The target is an Hsp20/alpha crystallin family protein from Bryobacterales.

Target sequence: MQEKPKQLLVLFAAAPARQEVHWRPPVDVYRTPDGWLLKFELAGVRLEDISIHRQGGRVTVSGVRRDWVLEEGYHHHLMEIAYSRFERTVELPWDPGDVNIGVEYRDGILLIRLSEMRIRG

Starting nanobody (VHH), numbered sequentially along the chain: QVQLQESGGGLVQAGSSLRLACAATGSTSSILSVGWYRQAPGKQRGMVAIIYRNGRTEYADSVKGRFTISRDNAKNTVYLQMNSLKPEDTATYYCHALLVTTSGTLADNNNYWGQGTQVTVSS

Structure prediction before any mutation:
Amino acid sequence: MQEKPKQLLVLFAAAPARQEVHWRPPVDVYRTPDGWLLKFELAGVRLEDISIHRQGGRVTVSGVRRDWVLEEGYHHHLMEIAYSRFERTVELPWDPGDVNIGVEYRDGILLIRLSEMRIRG
Amino acid sequence: QVQLQESGGGLVQAGSSLRLACAATGSTSSILSVGWYRQAPGKQRGMVAIIYRNGRTEYADSVKGRFTISRDNAKNTVYLQMNSLKPEDTATYYCHALLVTTSGTLADNNNYWGQGTQVTVSS
């Protein structure tokens, strides 16, 4: 009797997907005259792989960095660059409320600007 | 810059289903994420579901297993399928888009909201 019916058993035995975080991007946080500027270093991350979530004063940047340099026969001699799942949460000292949100991604740098709305205008 | 048009709200009985749609026009190629938020009277606006450019989704705990966010890229439309509706789901539902620029000029605002659509669930 063959063990080929294990396709369903493999699916049955699969644990629920768990989102492991493999690295945390460096971040600089600036206090600006009208709010905040967050600068994340995401070298090698493709724009479509970036997720940004804000809840109150917490800003979370997450996604995946893909390693496109994969060659058969390579031996790992020194491996310092982290890949795969990343996540970084910045917690501001207070919830700024309704703000304008500017987002720019260029040269592996993600900028998120939170600025006071110009209602007083 | 984008414009967001919600549709699909209404009055339904508990246990029913509704499907909301958010059609986006304008600079849709700059959209990083589209989400649904809701606000009941006297409450703060809260996240319901988000779909990101790479297709990853997030849900509020209160709607997990009942609501599904999905996207039709050909129509530039994001859907929220709401099943097993409860009276506590009653709220104004807002579509939200976060855009990203790559021009080297940081925009004043990439945060866009629709006008909202009412969902009322009676017991």
């Amino acid at each position: 009797m063959q063990e080929k019916p294990k396709q369903l058993l493999v699916l049955f035995a699969a644990a629920p997907a768990r989102q492991e975080v493999h690295w945390r991007p460096p971040v600089d946080v600036y206090r600006t005259p009208d709010g905040w500027l967050l600068k994340f270093e995401l070298a090698g991350v493709r724009l479509e792989d970036i997720s940004i979530h804000r809840q109150g004063g917490r800003v979370t940047v997450s996604g995946v960095r893909r390693d496109w340099v994969l060659e058969e026969g390579y031996h790992h001699h020194l491996m310092e660059i982290a890949y795969s799942r990343f996540e970084r949460t910045v917690e501001l000292p207070w919830d700024p409320g309704d703000v304008n949100i500017g987002v720019e991604y260029r040269d592996g740098i993600l900028l998120i600007r939170l600025s006071e709305m110009r209602i007083r205008g | 810059q984008v414009q967001l048009q919600e549709s699909g709200g209404g009055l339904v009985q508990a246990g029913s289903s509704l499907r909301l749609a958010c059609a986006a026009t304008g600079s849709t190629s700059s959209i990083l994420s589209v989400g649904w938020y809701r606000q009941a009277p006297g409450k703060q606006r809260g996240m319901v579901a988000i779909i990101y450019r790479n297709g990853r989704t997030e849900y509020a705990d209160s709607v997990k297993g009942r609501f599904t966010i999905s996207r039709d890229n050909a129509k530039n439309t994001v859907y929220l399928q709401m099943n097993s509706l409860k009276p506590e789901d009653t709220a104004t539902y807002y579509c939200h888009a976060l855009l990203v620029t790559t021009s080297g000029t940081l925009a004043d605002n990439n945060n866009y909201w629709g006008q909202g659509t009412q969902v009322t669930v009676s017991s």

All structures and binding outcomes here are computed predictions, and none has been measured.

## Round 1: N109M

Q: In the binder's CDR3, N109 rests against target N100 and hydrogen-bonds to the backbone of target I101. Would one expect N109M to bind less well than the starting design?

A: Yes, far weaker binding is expected, so the start remains the running best. The variant has no reliable modelled pose. Methionine lacks asparagine's amide, so the lost hydrogen bond is a likely cause.

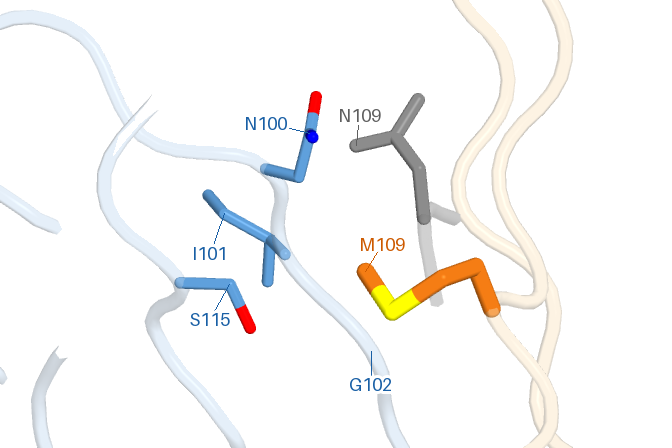
N109M, with the old side chain in gray, the new one in orange, and target N100, I101, G102 and S115 in blue. Only one of the repeated predictions is pictured each time, with dashes for its possible hydrogen bonds; the text follows the consensus of the predictions, so the two can differ.

## Round 2: T101D

Q: Binder T101 in CDR3 pairs backbone to backbone with target V103 and Y105, while its hydroxyl bonds to target E104 and the V103 backbone. Does T101D weaken predicted binding?

A: Yes, it does, and the binder can no longer be placed with confidence. Aspartate would put a negative charge beside target E104, which probably repels it.

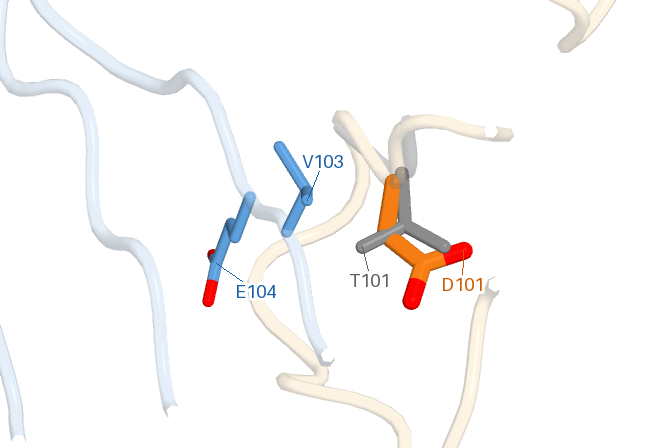
T101D beside target V103 and E104.

## Round 3: L32G

Q: Binder L32 in CDR1 leans on target I52. Does L32G undermine what the running best is predicted to do well?

A: Yes, predicted binding falls, and no dependable pose emerges. Glycine has no side chain to cover the hydrophobic isoleucine, and it may also loosen the loop.

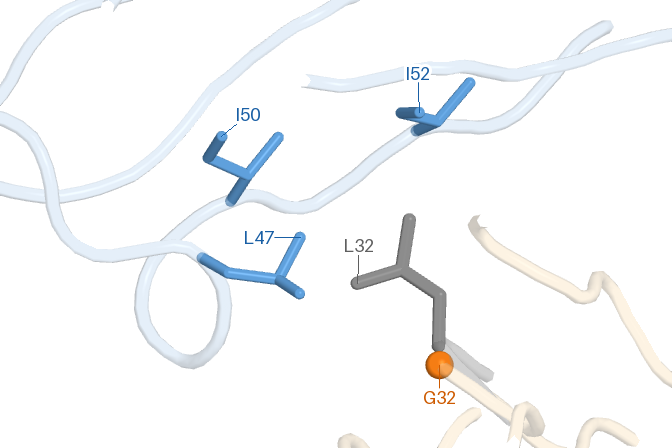
L32G near target L47, I50 and I52.

## Round 4: V100W

Q: Binder V100 in CDR3 nestles among target L47, V103 and E104. Is the V100W variant predicted to be the better binder?

A: No, it is predicted to be far worse, and its placement is uncertain. Tryptophan is probably too bulky for this space and may push CDR3 off the target strand it pairs with.

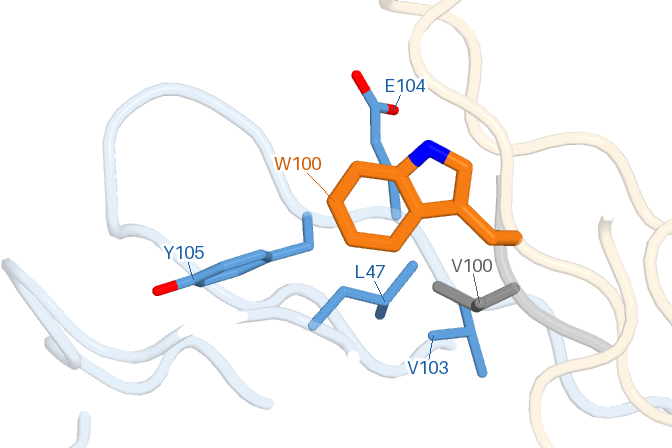
V100W among target L47, V103, E104 and Y105.

## Round 5: R53S

Q: Binder R53 in CDR2 lies against target L47 and E48. Does R53S improve or worsen predicted binding?

A: It worsens it. Serine loses target L47 and only grazes E48. Binder N54 also trades its backbone-to-backbone bond with E48 for one made through its side chain. Arginine's reach, and perhaps its positive charge near the glutamate, seem to suit this helical patch.

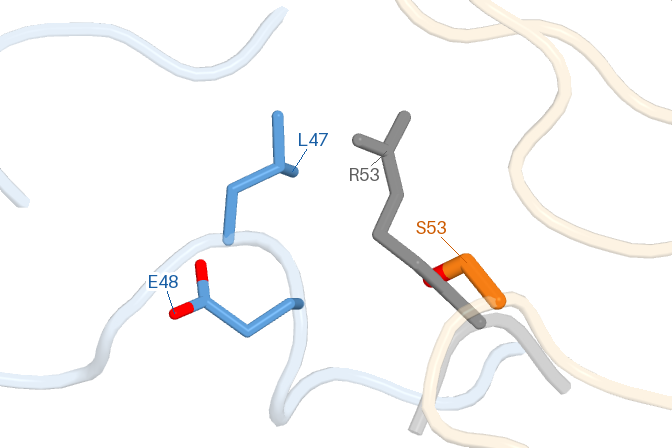
R53S next to target L47 and E48.

## Round 6: N109Q

Q: Binder N109 contacts target N100 and bonds to the target's I101 backbone. With N109Q, would the binder be expected to hold on more firmly?

A: No, much less firmly, and the prediction settles on no clear pose. Glutamine keeps the amide but carries it one carbon farther out. Together with N109M, this suggests that asparagine's shorter length matters here.

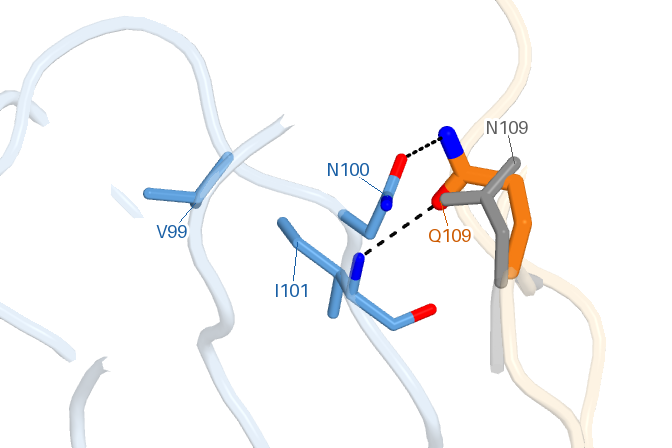
N109Q alongside target V99, N100 and I101.

## Round 7: I50H

Q: Binder I50 in CDR2 sits against target H53. Would one anticipate weaker binding from I50H than from the running best?

A: Yes, much weaker binding is anticipated, with no trustworthy model of the complex. Isoleucine offers the target's ring a nonpolar surface, which a flatter, more polar histidine probably cannot reproduce.

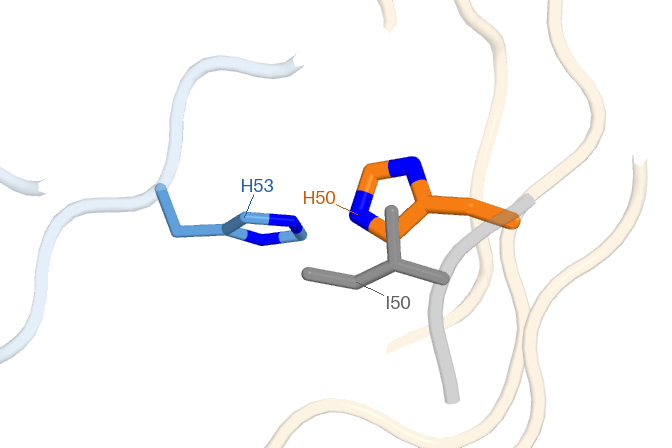
I50H with target H53.

## Round 8: L98R

Q: Binder L98 in CDR3 touches target I52 and V103. Does L98R weaken binding in the prediction?

A: Yes, severely, leaving no convincing pose. Both target residues are hydrophobic, so arginine would probably bury a charge where leucine makes a natural match.

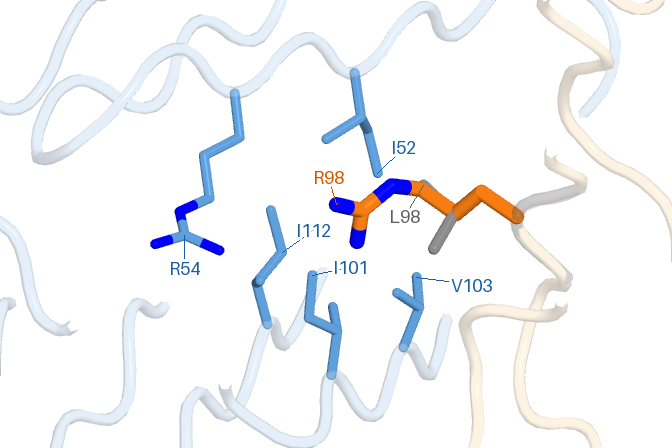
L98R laid onto the earlier design's pose, with target I52, R54, I101, V103 and I112.

## Round 9: G104N

Q: The backbone of binder G104 in CDR3 hydrogen-bonds to target E104. Does G104N undermine the running best's modelled hold?

A: Yes, predicted binding drops sharply and the pose is unresolved. Glycine allows backbone angles that other residues resist, and it takes up little room. The loop may need either property to meet the glutamate.

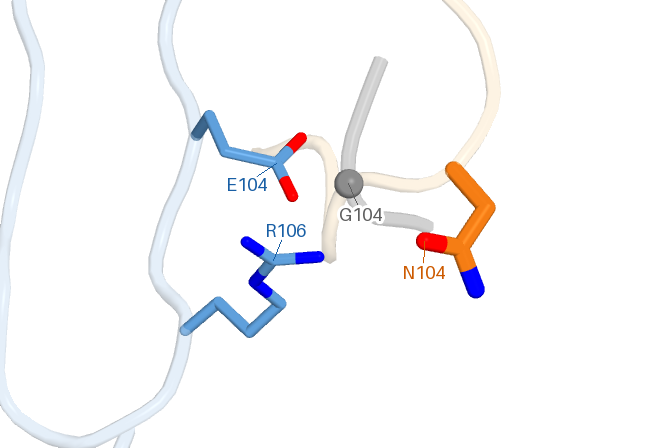
G104N overlaid on the earlier design's pose, with target E104 and R106.

## Round 10: T101S

Q: Binder T101 pairs with the backbones of target V103 and Y105, and its side chain bonds to target V103 and E104. Is T101S predicted to give the better binder?

A: Yes, it is predicted to bind better, and T101S is carried forward in the new running best. Serine keeps the backbone pairing but loses the side-chain hydrogen bonds, so the contacts do not explain the gain. Dropping threonine's methyl group may let the loop settle more easily.

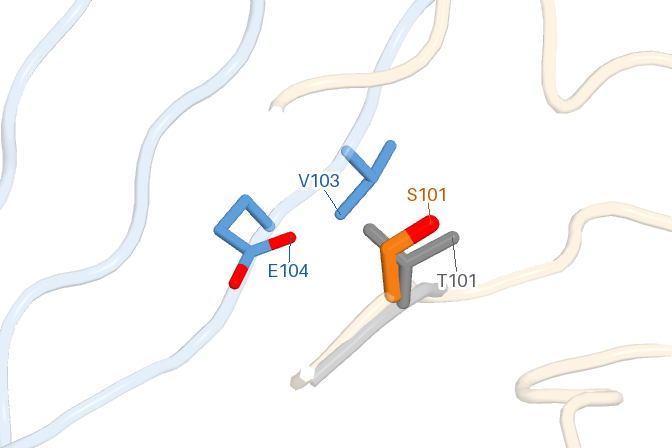
T101S beside target V103 and E104.

## Round 11: S101F

Q: Binder S101 now holds target V103 and Y105 through its backbone. Can you tell me whether S101F improves or worsens computed binding?

A: It worsens it greatly, and no reliable complex is modelled. Although the pairing uses only backbone atoms, a large aromatic ring probably prevents the close approach it requires.

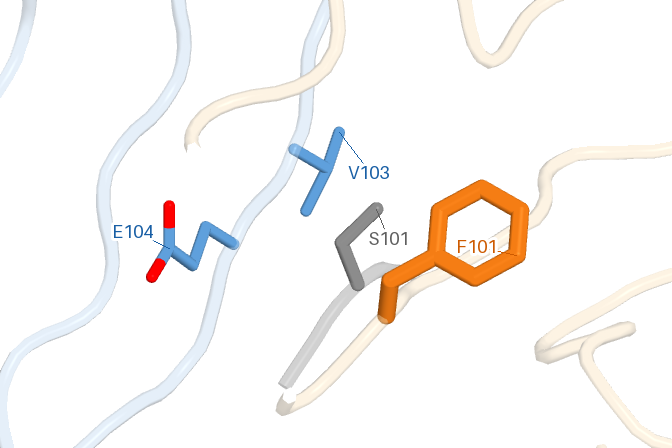
S101F beside target V103 and E104.

## Round 12: G104D

Q: Binder G104 meets target E104 with a backbone hydrogen bond. Would G104D give a firmer predicted grip?

A: No, a far looser one, with no settled pose. Repulsion from the glutamate may contribute, but neutral asparagine also fares badly here, which points to the loss of glycine itself.

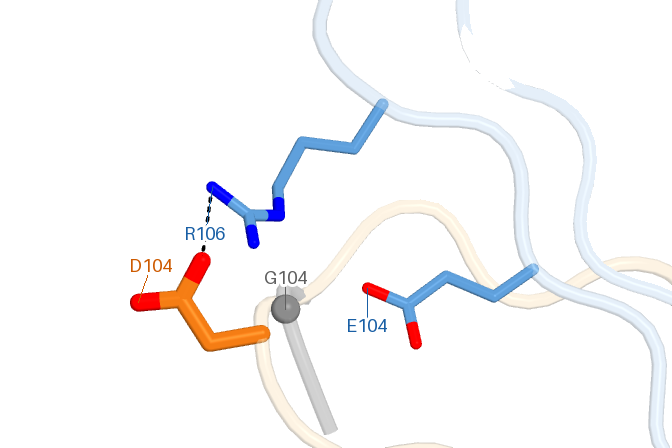
G104D near target E104 and R106.

## Round 13: L106E

Q: Binder L106 in CDR3 lies across target G102, V103, E104, L111 and R113, and its backbone bonds to that arginine. Would one expect L106E to bind less well?

A: Yes, far weaker binding is expected, and the binder's position becomes uncertain. Glutamate could in principle pair with target R113, but the lost hydrophobic cover and the nearby charge of target E104 probably outweigh that.

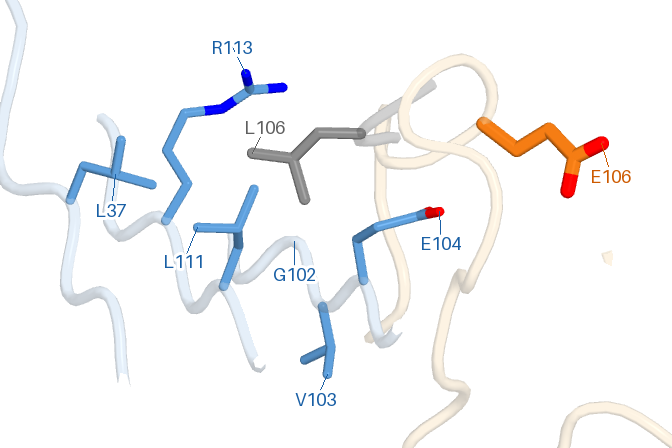
L106E laid onto the earlier design's pose, with target L37, G102, V103, E104, L111 and R113.

## Round 14: T102S

Q: Binder T102 in CDR3 only brushes target L47, E104 and Y105. Does T102S weaken predicted binding?

A: Yes, by a large margin. Yet the serine's backbone bonds to target E104, binder I50 gains contact with target H53, and binder R56 gains a hydrogen bond to target S62. These contacts do not account for the drop. Threonine's branched side chain may help shape the loop.

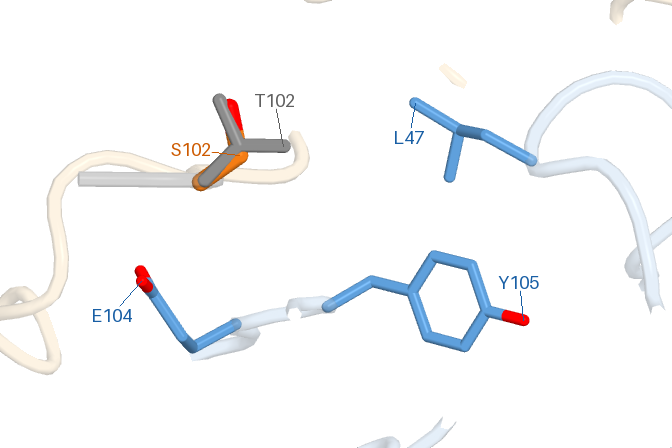
T102S with target L47, E104 and Y105.

## Round 15: T102A

Q: Binder T102 remains in light contact with target L47, E104 and Y105. Does T102A undermine the running best?

A: Yes, predicted binding is far worse. Alanine just skims target E104. Binder S101 loses its backbone pairing with target Y105, and binder S103 its bond to E104. New contacts form from binder M47, L98 and S101 to target H53, I101 and the V103 backbone, respectively, but apparently do not compensate. As with serine, the missing branch may leave the loop less well organized.

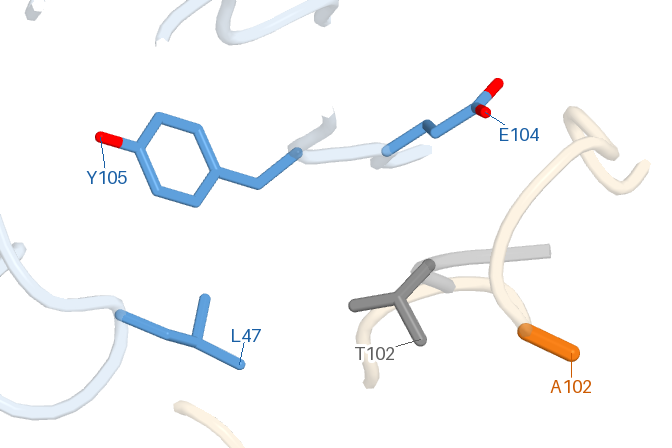
T102A with target L47, E104 and Y105.

## Round 16: V100S

Q: Binder V100 fits against target L47, V103 and E104. Is the V100S variant predicted to bind better?

A: No, it is predicted to bind much worse, without a credible pose. Small, polar serine probably leaves the hydrophobic patch uncovered. Taken with V100W, this suggests a need for a nonpolar side chain of modest size.

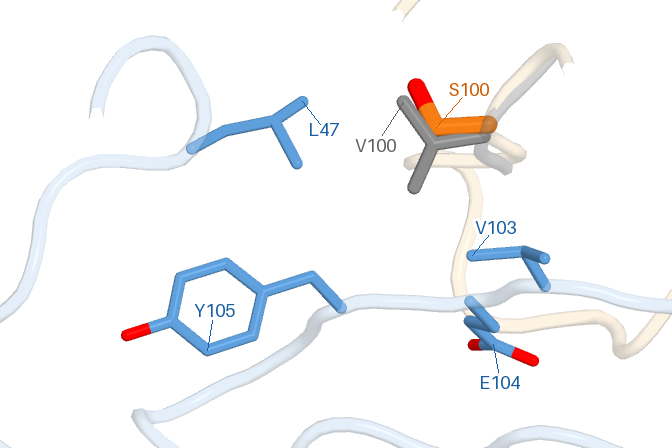
V100S among target L47, V103, E104 and Y105.

## Round 17: N111Q

Q: Binder N111 in CDR3 rests on target I101. With N111Q, would the binder be expected to hold the target more firmly?

A: Yes, a firmer hold is predicted, and the substitution joins T101S in the running best. Glutamine keeps the I101 contact and adds a hydrogen bond to the backbone of target V99. Its extra carbon probably brings the amide within reach.

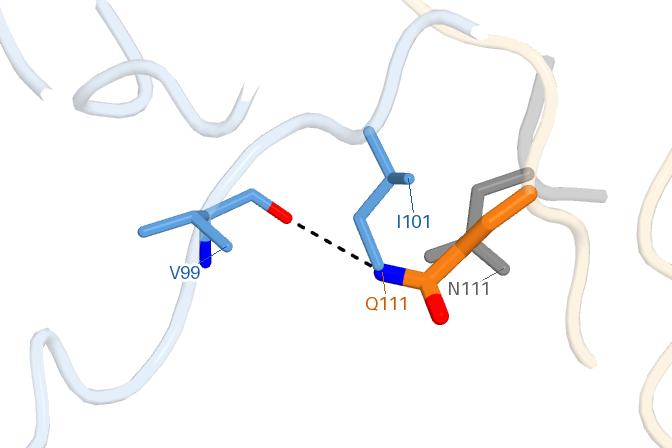
N111Q next to target V99 and I101.

## The overall best design

The best design is T101S/N111Q. It is predicted to bind far better than the start, with moderate confidence in the modelled interface.

Final sequence: QVQLQESGGGLVQAGSSLRLACAATGSTSSILSVGWYRQAPGKQRGMVAIIYRNGRTEYADSVKGRFTISRDNAKNTVYLQMNSLKPEDTATYYCHALLVSTSGTLADNNQYWGQGTQVTVSS

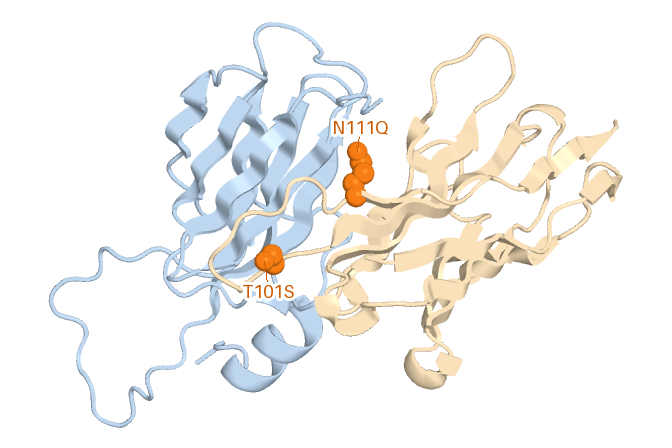
The whole final complex, with the target in pale blue, the binder in pale orange, and the T101S/N111Q side chains as orange spheres.

## What this target wants from a binder

The predictions favor a CDR3 that follows the target strand from N100 to Y105. Binder S101 and N110 pair with its backbone, while the backbones of binder S103 and G104 bond to target E104. Among the residues tried in this loop, small serine does best at 101, branched threonine at 102 and glycine at 104. Amide length also appears to matter, with asparagine favored at 109 and the longer glutamine at 111.

Around these hydrogen bonds, the predictions favor medium-sized aliphatic side chains: binder L32 and L98 on target I52, binder V100 on target L47 and V103, binder L106 across target V103 and L111, and binder I50 on target H53. At binder position 53, long arginine is preferred over serine beside target E48.

The predictions argue against putting charges at binder 98 or 106, aspartate near target E104, bulky rings at binder 100 or 101, and tiny or polar replacements for the aliphatic contacts. They also warn against trimming binder T102, which seems important even though it hardly reaches the target.